Biochemist: The target is an RES family NAD+ phosphorylase, or possibly one domain of it: MRLWRLTRAPFAAAAFDGTGAARGGARWNSRGVHVAYGSSSRALAILEVLVHVTRENAPGDYVFIEAEVPDDAIDRLDAAQLPAGWRTEPPPPSLRAVGDEWVRTNRSLALRVPSAVVPEECNVLVNPRHARFAELRIQGSPQPMILDPRLLERIG

The starting design is an 85-residue minibinder: MSYFEYLAEVNGFTEEEVDKVFDEANDAYYALEEEKGNPTRKEKRKILKKAIIEQAILNGVSPDTALKNGDEKLADFEEILFGQF

In silico complex, binder last:
Amino acid sequence: MRLWRLTRAPFAAAAFDGTGAARGGARWNSRGVHVAYGSSSRALAILEVLVHVTRENAPGDYVFIEAEVPDDAIDRLDAAQLPAGWRTEPPPPSLRAVGDEWVRTNRSLALRVPSAVVPEECNVLVNPRHARFAELRIQGSPQPMILDPRLLERIG
Amino acid sequence: MSYFEYLAEVNGFTEEEVDKVFDEANDAYYALEEEKGNPTRKEKRKILKKAIIEQAILNGVSPDTALKNGDEKLADFEEILFGQF
Repeated sequence: MRLWRLTRAPFAAAAFDGTGAARGGARWNSRGVHVAYGSSSRALAILEVLVHVTRENAPGDYVFIEAEVPDDAIDRLDAAQLPAGWRTEPPPPSLRAVGDEWVRTNRSLALRVPSAVVPEECNVLVNPRHARFAELRIQGSPQPMILDPRLLERIG
Repeated sequence: MSYFEYLAEVNGFTEEEVDKVFDEANDAYYALEEEKGNPTRKEKRKILKKAIIEQAILNGVSPDTALKNGDEKLADFEEILFGQF
């Protein structure tokens, strides 16, 4: 399965080390739990960043990091398994518990989860401390992404 | 380059000082979560900005300069932590 992570150019080499998520927690992990976040498409990766970016603080140095994870290393979590309100902002704490348990049990290298932004599409969580992490393959070099200025004008 | 190496370089901090900023912000997030539930992004931004400014002042940056630069430095720290879904 291919996945994309949108990040700033200085961070490209660390894109899948899970350090950022461990520091602050995120939708699917508590603080102290290392998880790398990717998207199943470039368009979804842009949307996941765009919901957090303001016109005033939009970086100009975004890059796509494309990776591939073996299909047999991916577990799946469907929206039907999630509590009501899982899409809210801020996310319910129960989602952190779901991701934390997945990491703690170490049951797969990656976990497909529904996107809170586009729930019919998936994001891909990667456990950088999983025994199979070396099977995550970076595809090519980081590719510059220029956010269309019309998108920035719309979000203010 | 790692997130910590980058943030240390652009802010004039040591990597240990970057780590301290995140630890202080996380302690405040914990306290706020226990008080009223999961903090909003706006609340997290304020807390992180405060921790960055305080570290700059401890390093000898004037309070006026630390406050003036706070939003720029926050964008670097925030992108790593909170632009990740």

How does it sit?

Structural biologist: Every structure and every effect on binding here comes from prediction, not laboratory measurement. The binder's first helix lays Y3 and Y6 against target F11. Its second surrounds target R23 with F22, D19, D23 and N26, while E33 pairs with target R96. Further along, binder R41 meets target H52, D76 pairs with target R8, and the terminal F85 rests against target Y37 and E48.

Biochemist: Does F22K reduce the binder's affinity for the target?

Structural biologist: Yes, it is predicted to, and the mutant has no reliable placement. F22 lies against target R23, so lysine probably trades a useful aromatic surface for repulsion between positive charges.

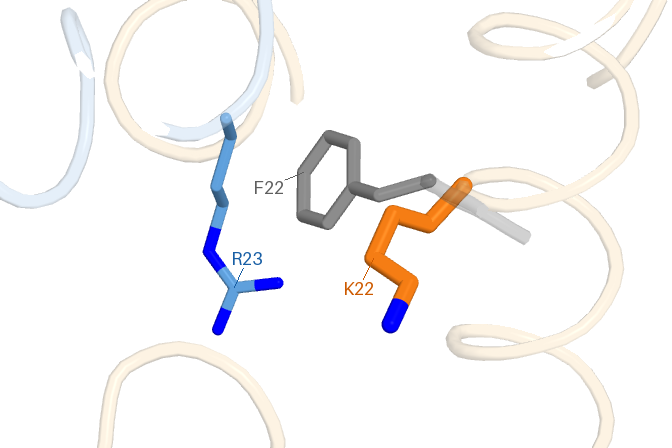
F22K near target R23, with the old side chain gray, the new one orange and target residues blue. These views use one predicted model apiece and draw its polar contacts as dashes; the discussion ignores those that don't recur across predictions.

Biochemist: Could K44R/E78D cost the binder some of its grip?

Structural biologist: No, the predicted grip stays about as before. K44 only grazes target G24, and E78 target N57. Their replacements keep the same charges and make no lasting contact, so little seems at stake. The starting design remains the parent.

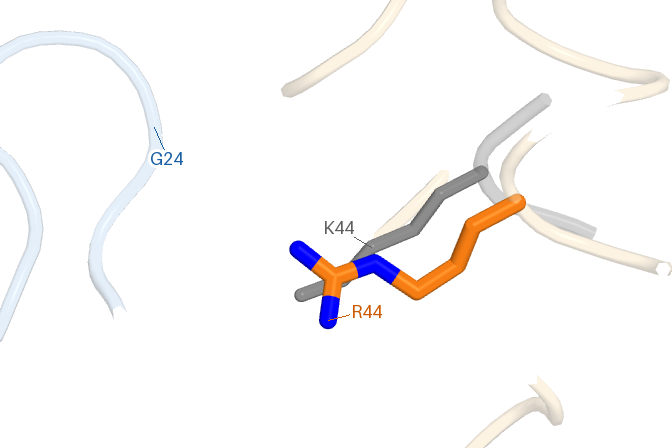
K44R beside target G24.

Biochemist: Is P39L/Q84L likely to gain or lose affinity?

Structural biologist: Likely to lose it, and its position on the target becomes uncertain. Loop residue P39 only brushes target P90, and Q84 target R5, A26 and Y37. Such faint contacts don't explain the loss.

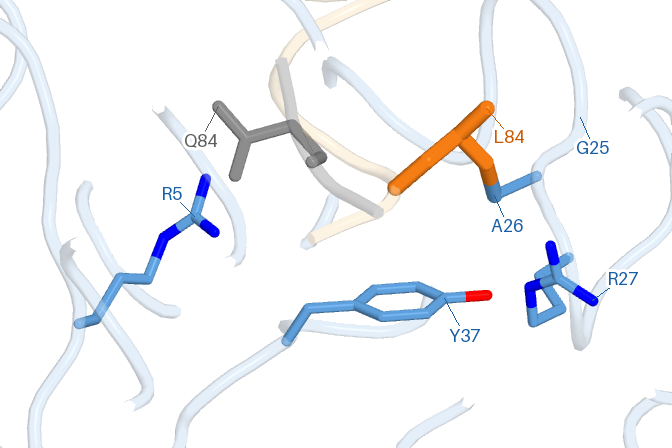
Q84L with target R5, G25, A26, R27 and Y37.

Biochemist: Does N26R/P39L reduce affinity?

Structural biologist: Yes, in the prediction, which finds no convincing arrangement. N26 hydrogen-bonds to the backbone of target R23 and leans on target R31. Another arginine there could crowd and repel them, but P39L shares the suspicion.

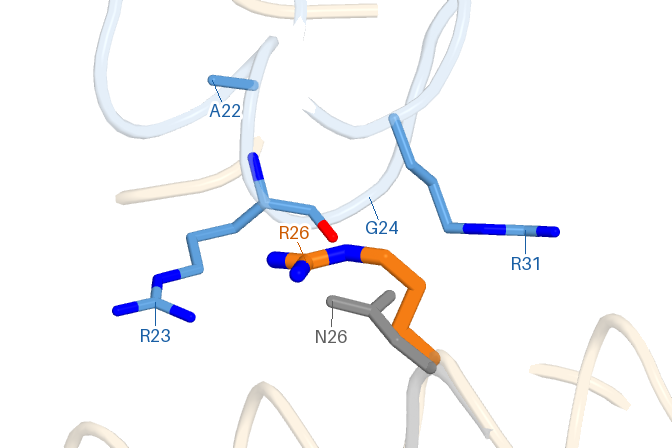
N26R, laid onto the parent's pose, with target A22, R23, G24 and R31.

Biochemist: Could D23E/L81K loosen the grip?

Structural biologist: Yes, the modelled grip loosens, with no dependable docking. Binder D23 forms a salt bridge with target R23, and the longer glutamate may fit it less well. L81 has no stable contact, but lysine would add positive charge near that same arginine.

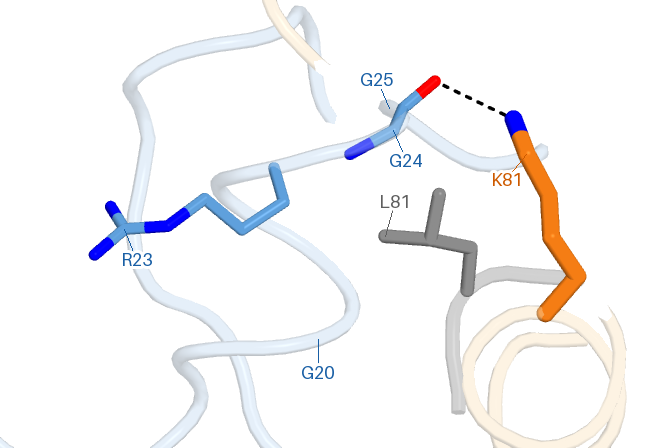
L81K near target G20, R23, G24 and G25.

Biochemist: Would you expect Y3I/Q84H to gain or lose affinity?

Structural biologist: I'd expect a gain, and this mutant becomes the parent. I3 keeps tyrosine's contact with target F11 and adds target A14. Where Q84 hardly engaged, H84 nestles against target G20, A21, A26 and Y37, hydrogen-bonding to R5 and the A21 backbone. Binder F85 gives up target G38 and N123. Histidine's flat, polar ring seems to suit this pocket, though either mutation could supply the gain.

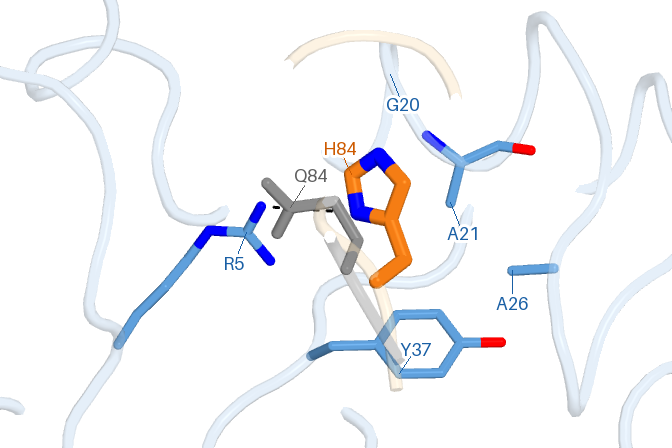
Q84H among target R5, G20, A21, A26 and Y37.

Biochemist: Does N26A reduce the binder's affinity?

Structural biologist: No, it raises the predicted affinity and is carried forward. Alanine gives up the hydrogen bond to the backbone of target R23 but still touches target R31, and binder Y30 gains a hydrogen bond to the R31 backbone. A small, helix-friendly residue may let this helix settle better.

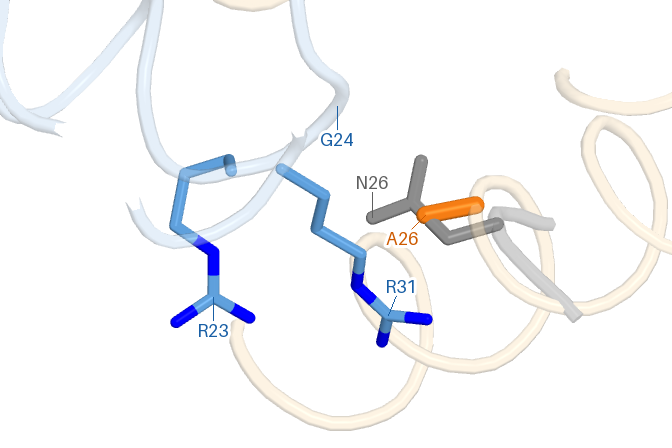
N26A with target R23, G24 and R31.

Biochemist: Could A75T/D76S cost some grip?

Structural biologist: Yes, the computed grip loosens sharply. T75 skims target R8 just as alanine did, but S76 cannot keep aspartate's salt bridge to it, the likeliest cause. Binder I3 also loses target A14, and L81 loses target R23. New contacts, including a hydrogen bond from binder Y6 to R8, don't compensate.

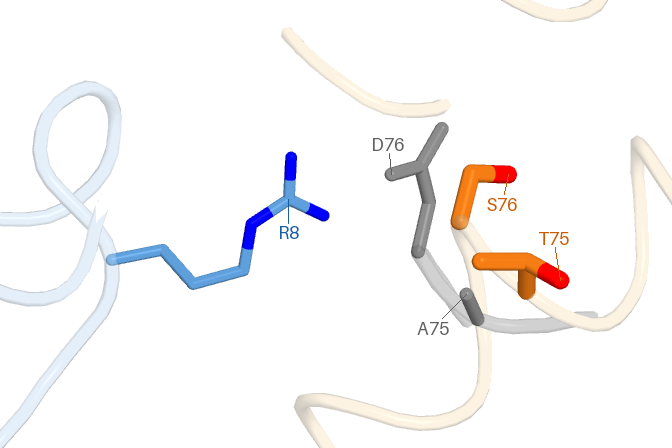
A75T and D76S beside target R8.

Biochemist: How would you assess A26E/H84Q, a gain or a loss?

Structural biologist: A large predicted loss, although E26 forms salt bridges with target R23 and R31. Q84 stays in the pocket but lacks histidine's hydrogen bonds to target R5 and A21, and binder Y30 loses its bond to the R31 backbone. Both mutations undo features of the parent, so neither takes the blame alone.

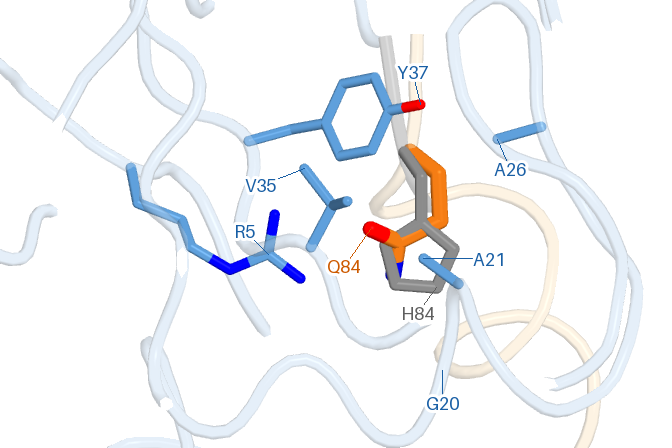
H84Q among target R5, G20, A21, A26, V35 and Y37.

Biochemist: Does Y6F/D27S reduce affinity?

Structural biologist: Yes, predicted affinity falls steeply, and the binder has no settled position. Y6 rests on target P10 and F11, and phenylalanine removes only its hydroxyl. Serine removes the salt bridge that D27 makes with target R31 in the parent. That looks costlier, but the effects aren't separated.

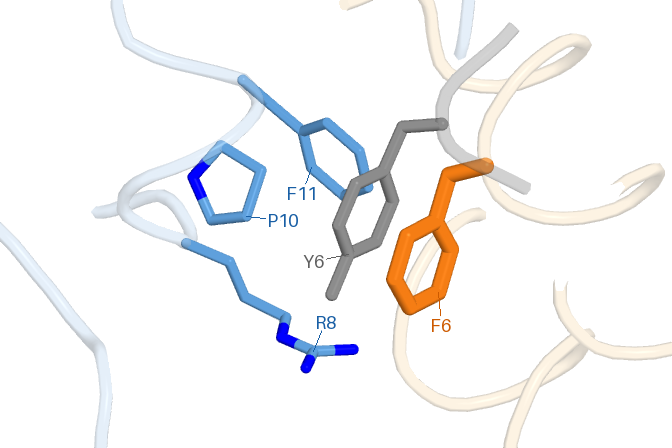
Y6F beside target R8, P10 and F11.

Biochemist: Could D23Y/E33K weaken the binder's hold?

Structural biologist: Yes, the modelled hold is far weaker, with no trustworthy placement. Binder D23 now bridges target R23 and R31, and E33 pairs with target R96. Tyrosine removes one negative charge and lysine reverses the other, which probably suits these arginines poorly.

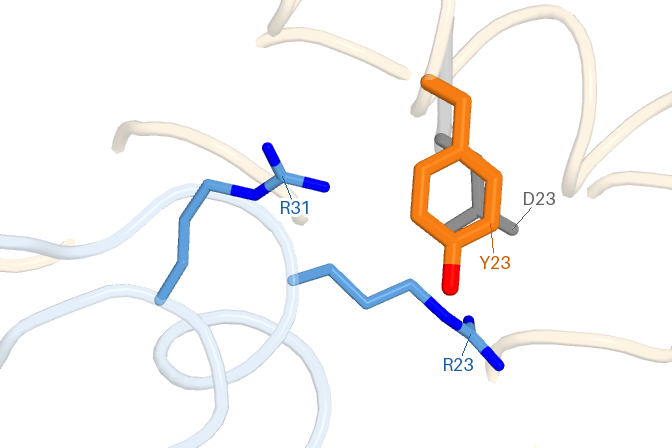
D23Y with target R23 and R31.

Biochemist: Is L7E/E33K likely to gain or lose affinity?

Structural biologist: Likely to lose a great deal, and the docking is again uncertain. L7 only just reaches target F11, a hydrophobic neighbor ill suited to glutamate. E33K once more sets a positive charge against target R96, a recurring suspect, though not a proven cause.

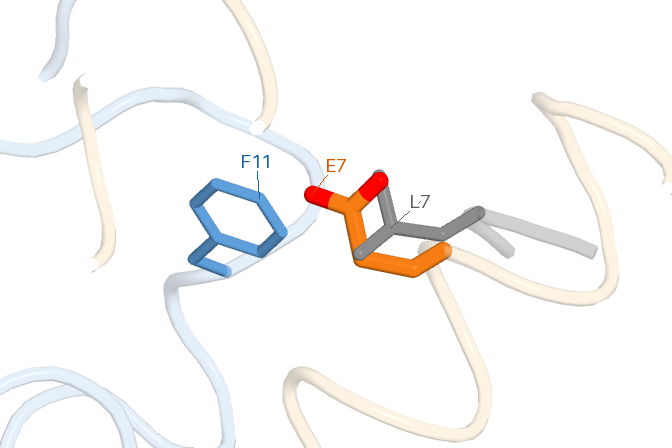
L7E next to target F11.

Biochemist: Does Y6W/H84V reduce affinity?

Structural biologist: Yes, heavily, according to the prediction. W6 keeps target F11 but loses P10. V84 still touches target A21, A26 and Y37, but its side chain cannot make histidine's hydrogen bonds. The salt bridge from binder D27 to target R31 also goes, as do contacts from binder I3 and I80, suggesting a wider disturbance.

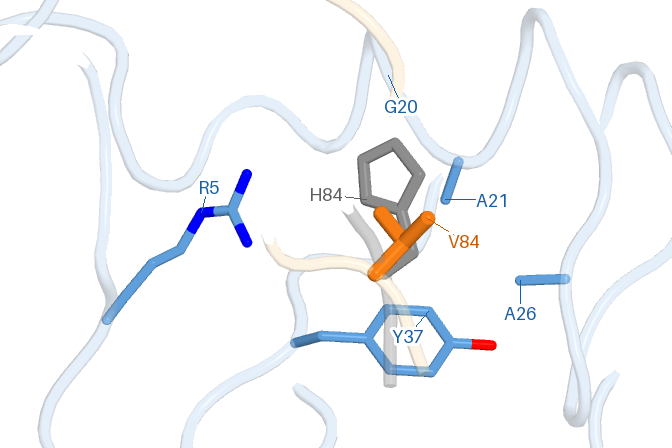
H84V among target R5, G20, A21, A26 and Y37.

Biochemist: Could A75N/I80V cost the binder some grip?

Structural biologist: No, the predicted grip tightens greatly, and this is the new parent. Where alanine grazed target R8, N75 hydrogen-bonds to it through its own backbone. V80 lies against target F11, as isoleucine did. Binder Y29 gains a hydrogen bond to the target G24 backbone and T40 reaches target P90, while R41 loses its hydrogen bond to target H52. The binder may be seating better overall, through either mutation or both.

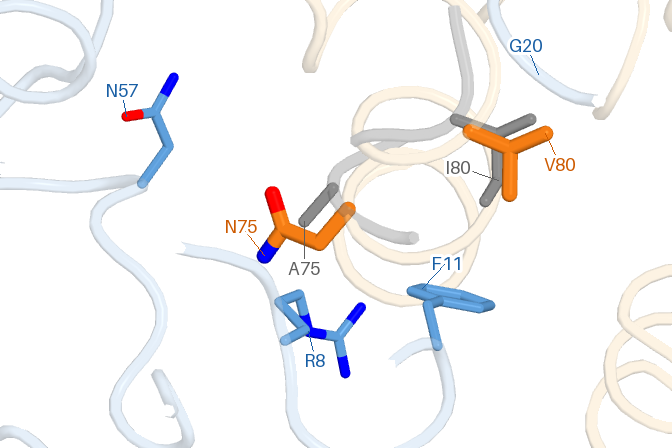
I80V and A75N with target R8, F11, G20 and N57.

Biochemist: Should Y6W on its own gain or lose affinity?

Structural biologist: It is expected to lose. Here tryptophan keeps both target P10 and F11, and binder R41 regains its hydrogen bond. But binder L7 leaves target F11, E33 leaves target P93, and T40 leaves target P90. The larger ring may nudge the binder out of position.

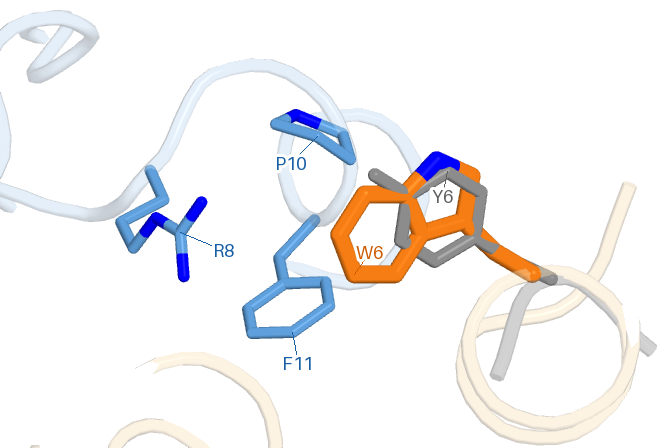
Y6W beside target R8, P10 and F11.

Biochemist: Does D23F/D76H reduce affinity?

Structural biologist: Yes, the computed drop is large, and no credible arrangement emerges. The mutations remove the acids that pair with target R23 and R31 at one site and R8 at the other. Rings can stack against arginine, but apparently cannot replace those charges.

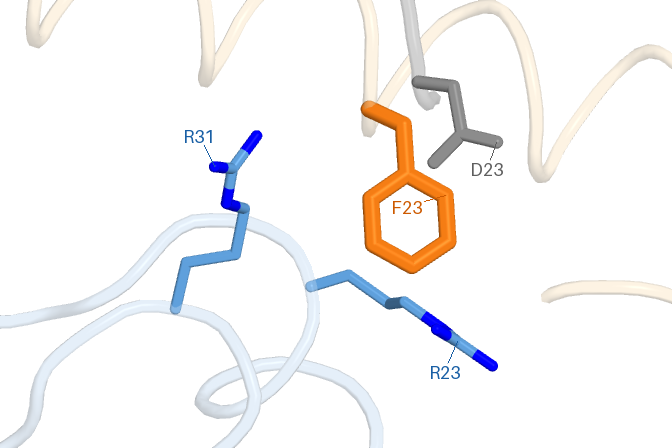
D23F with target R23 and R31.

Biochemist: Could R41E cost some grip?

Structural biologist: Yes, the predicted grip loosens. Glutamate keeps arginine's contact with target H52 and even adds a hydrogen bond. Elsewhere, binder E33 loses target P93, and V80 moves from target F11 to G20. The local contacts don't explain the loss.

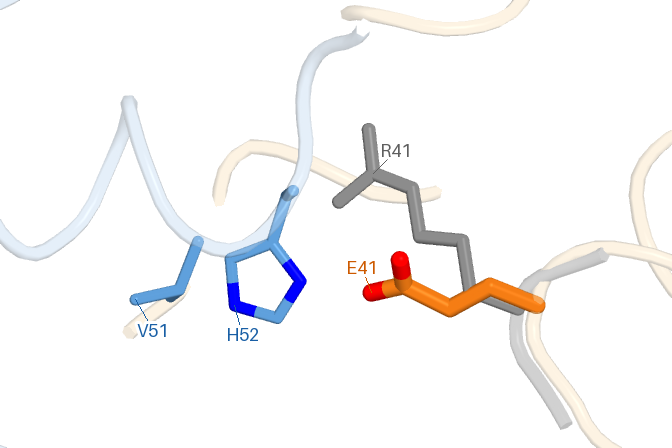
R41E beside target V51 and H52.

Biochemist: Which design comes out best overall?

Structural biologist: The one carrying Y3I/N26A/A75N/I80V/Q84H. It is predicted to bind far better than the start, with a confidently modelled interface: MSIFEYLAEVNGFTEEEVDKVFDEAADAYYALEEEKGNPTRKEKRKILKKAIIEQAILNGVSPDTALKNGDEKLNDFEEVLFGHF

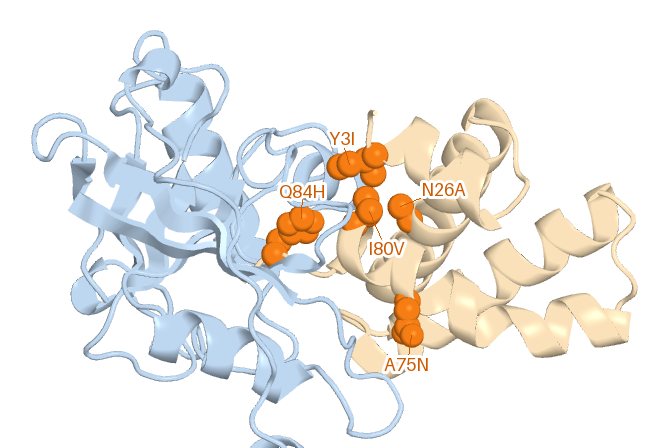
The final complex, with the target pale blue, the binder pale orange and side chains that differ from the start as orange spheres.

Biochemist: So what does this target want from a binder?

Structural biologist: The predictions favor acids facing its arginines: binder D19 and D23 at target R23, D23 and D27 at R31, E33 at R96, and D76 at R8. They favor hydrophobic cover for target F11 from binder I3, Y6, L7 and V80, with tyrosine preferred to tryptophan at 6. Binder position 26 does best small, and 84 with histidine, which both packs and hydrogen-bonds by target R5, A21 and Y37. The best design also has N75 beside target R8, and R41 and F85 against target H52. Since most mutations come in pairs, the support for several of these choices is shared.

The predictions argue against removing those acids, putting positive charge near the target's arginines, as with lysine in place of F22, or reversing the charge at 41. Nor is an added salt bridge or hydrogen bond enough: modelled affinity seems to depend on how the whole binder sits.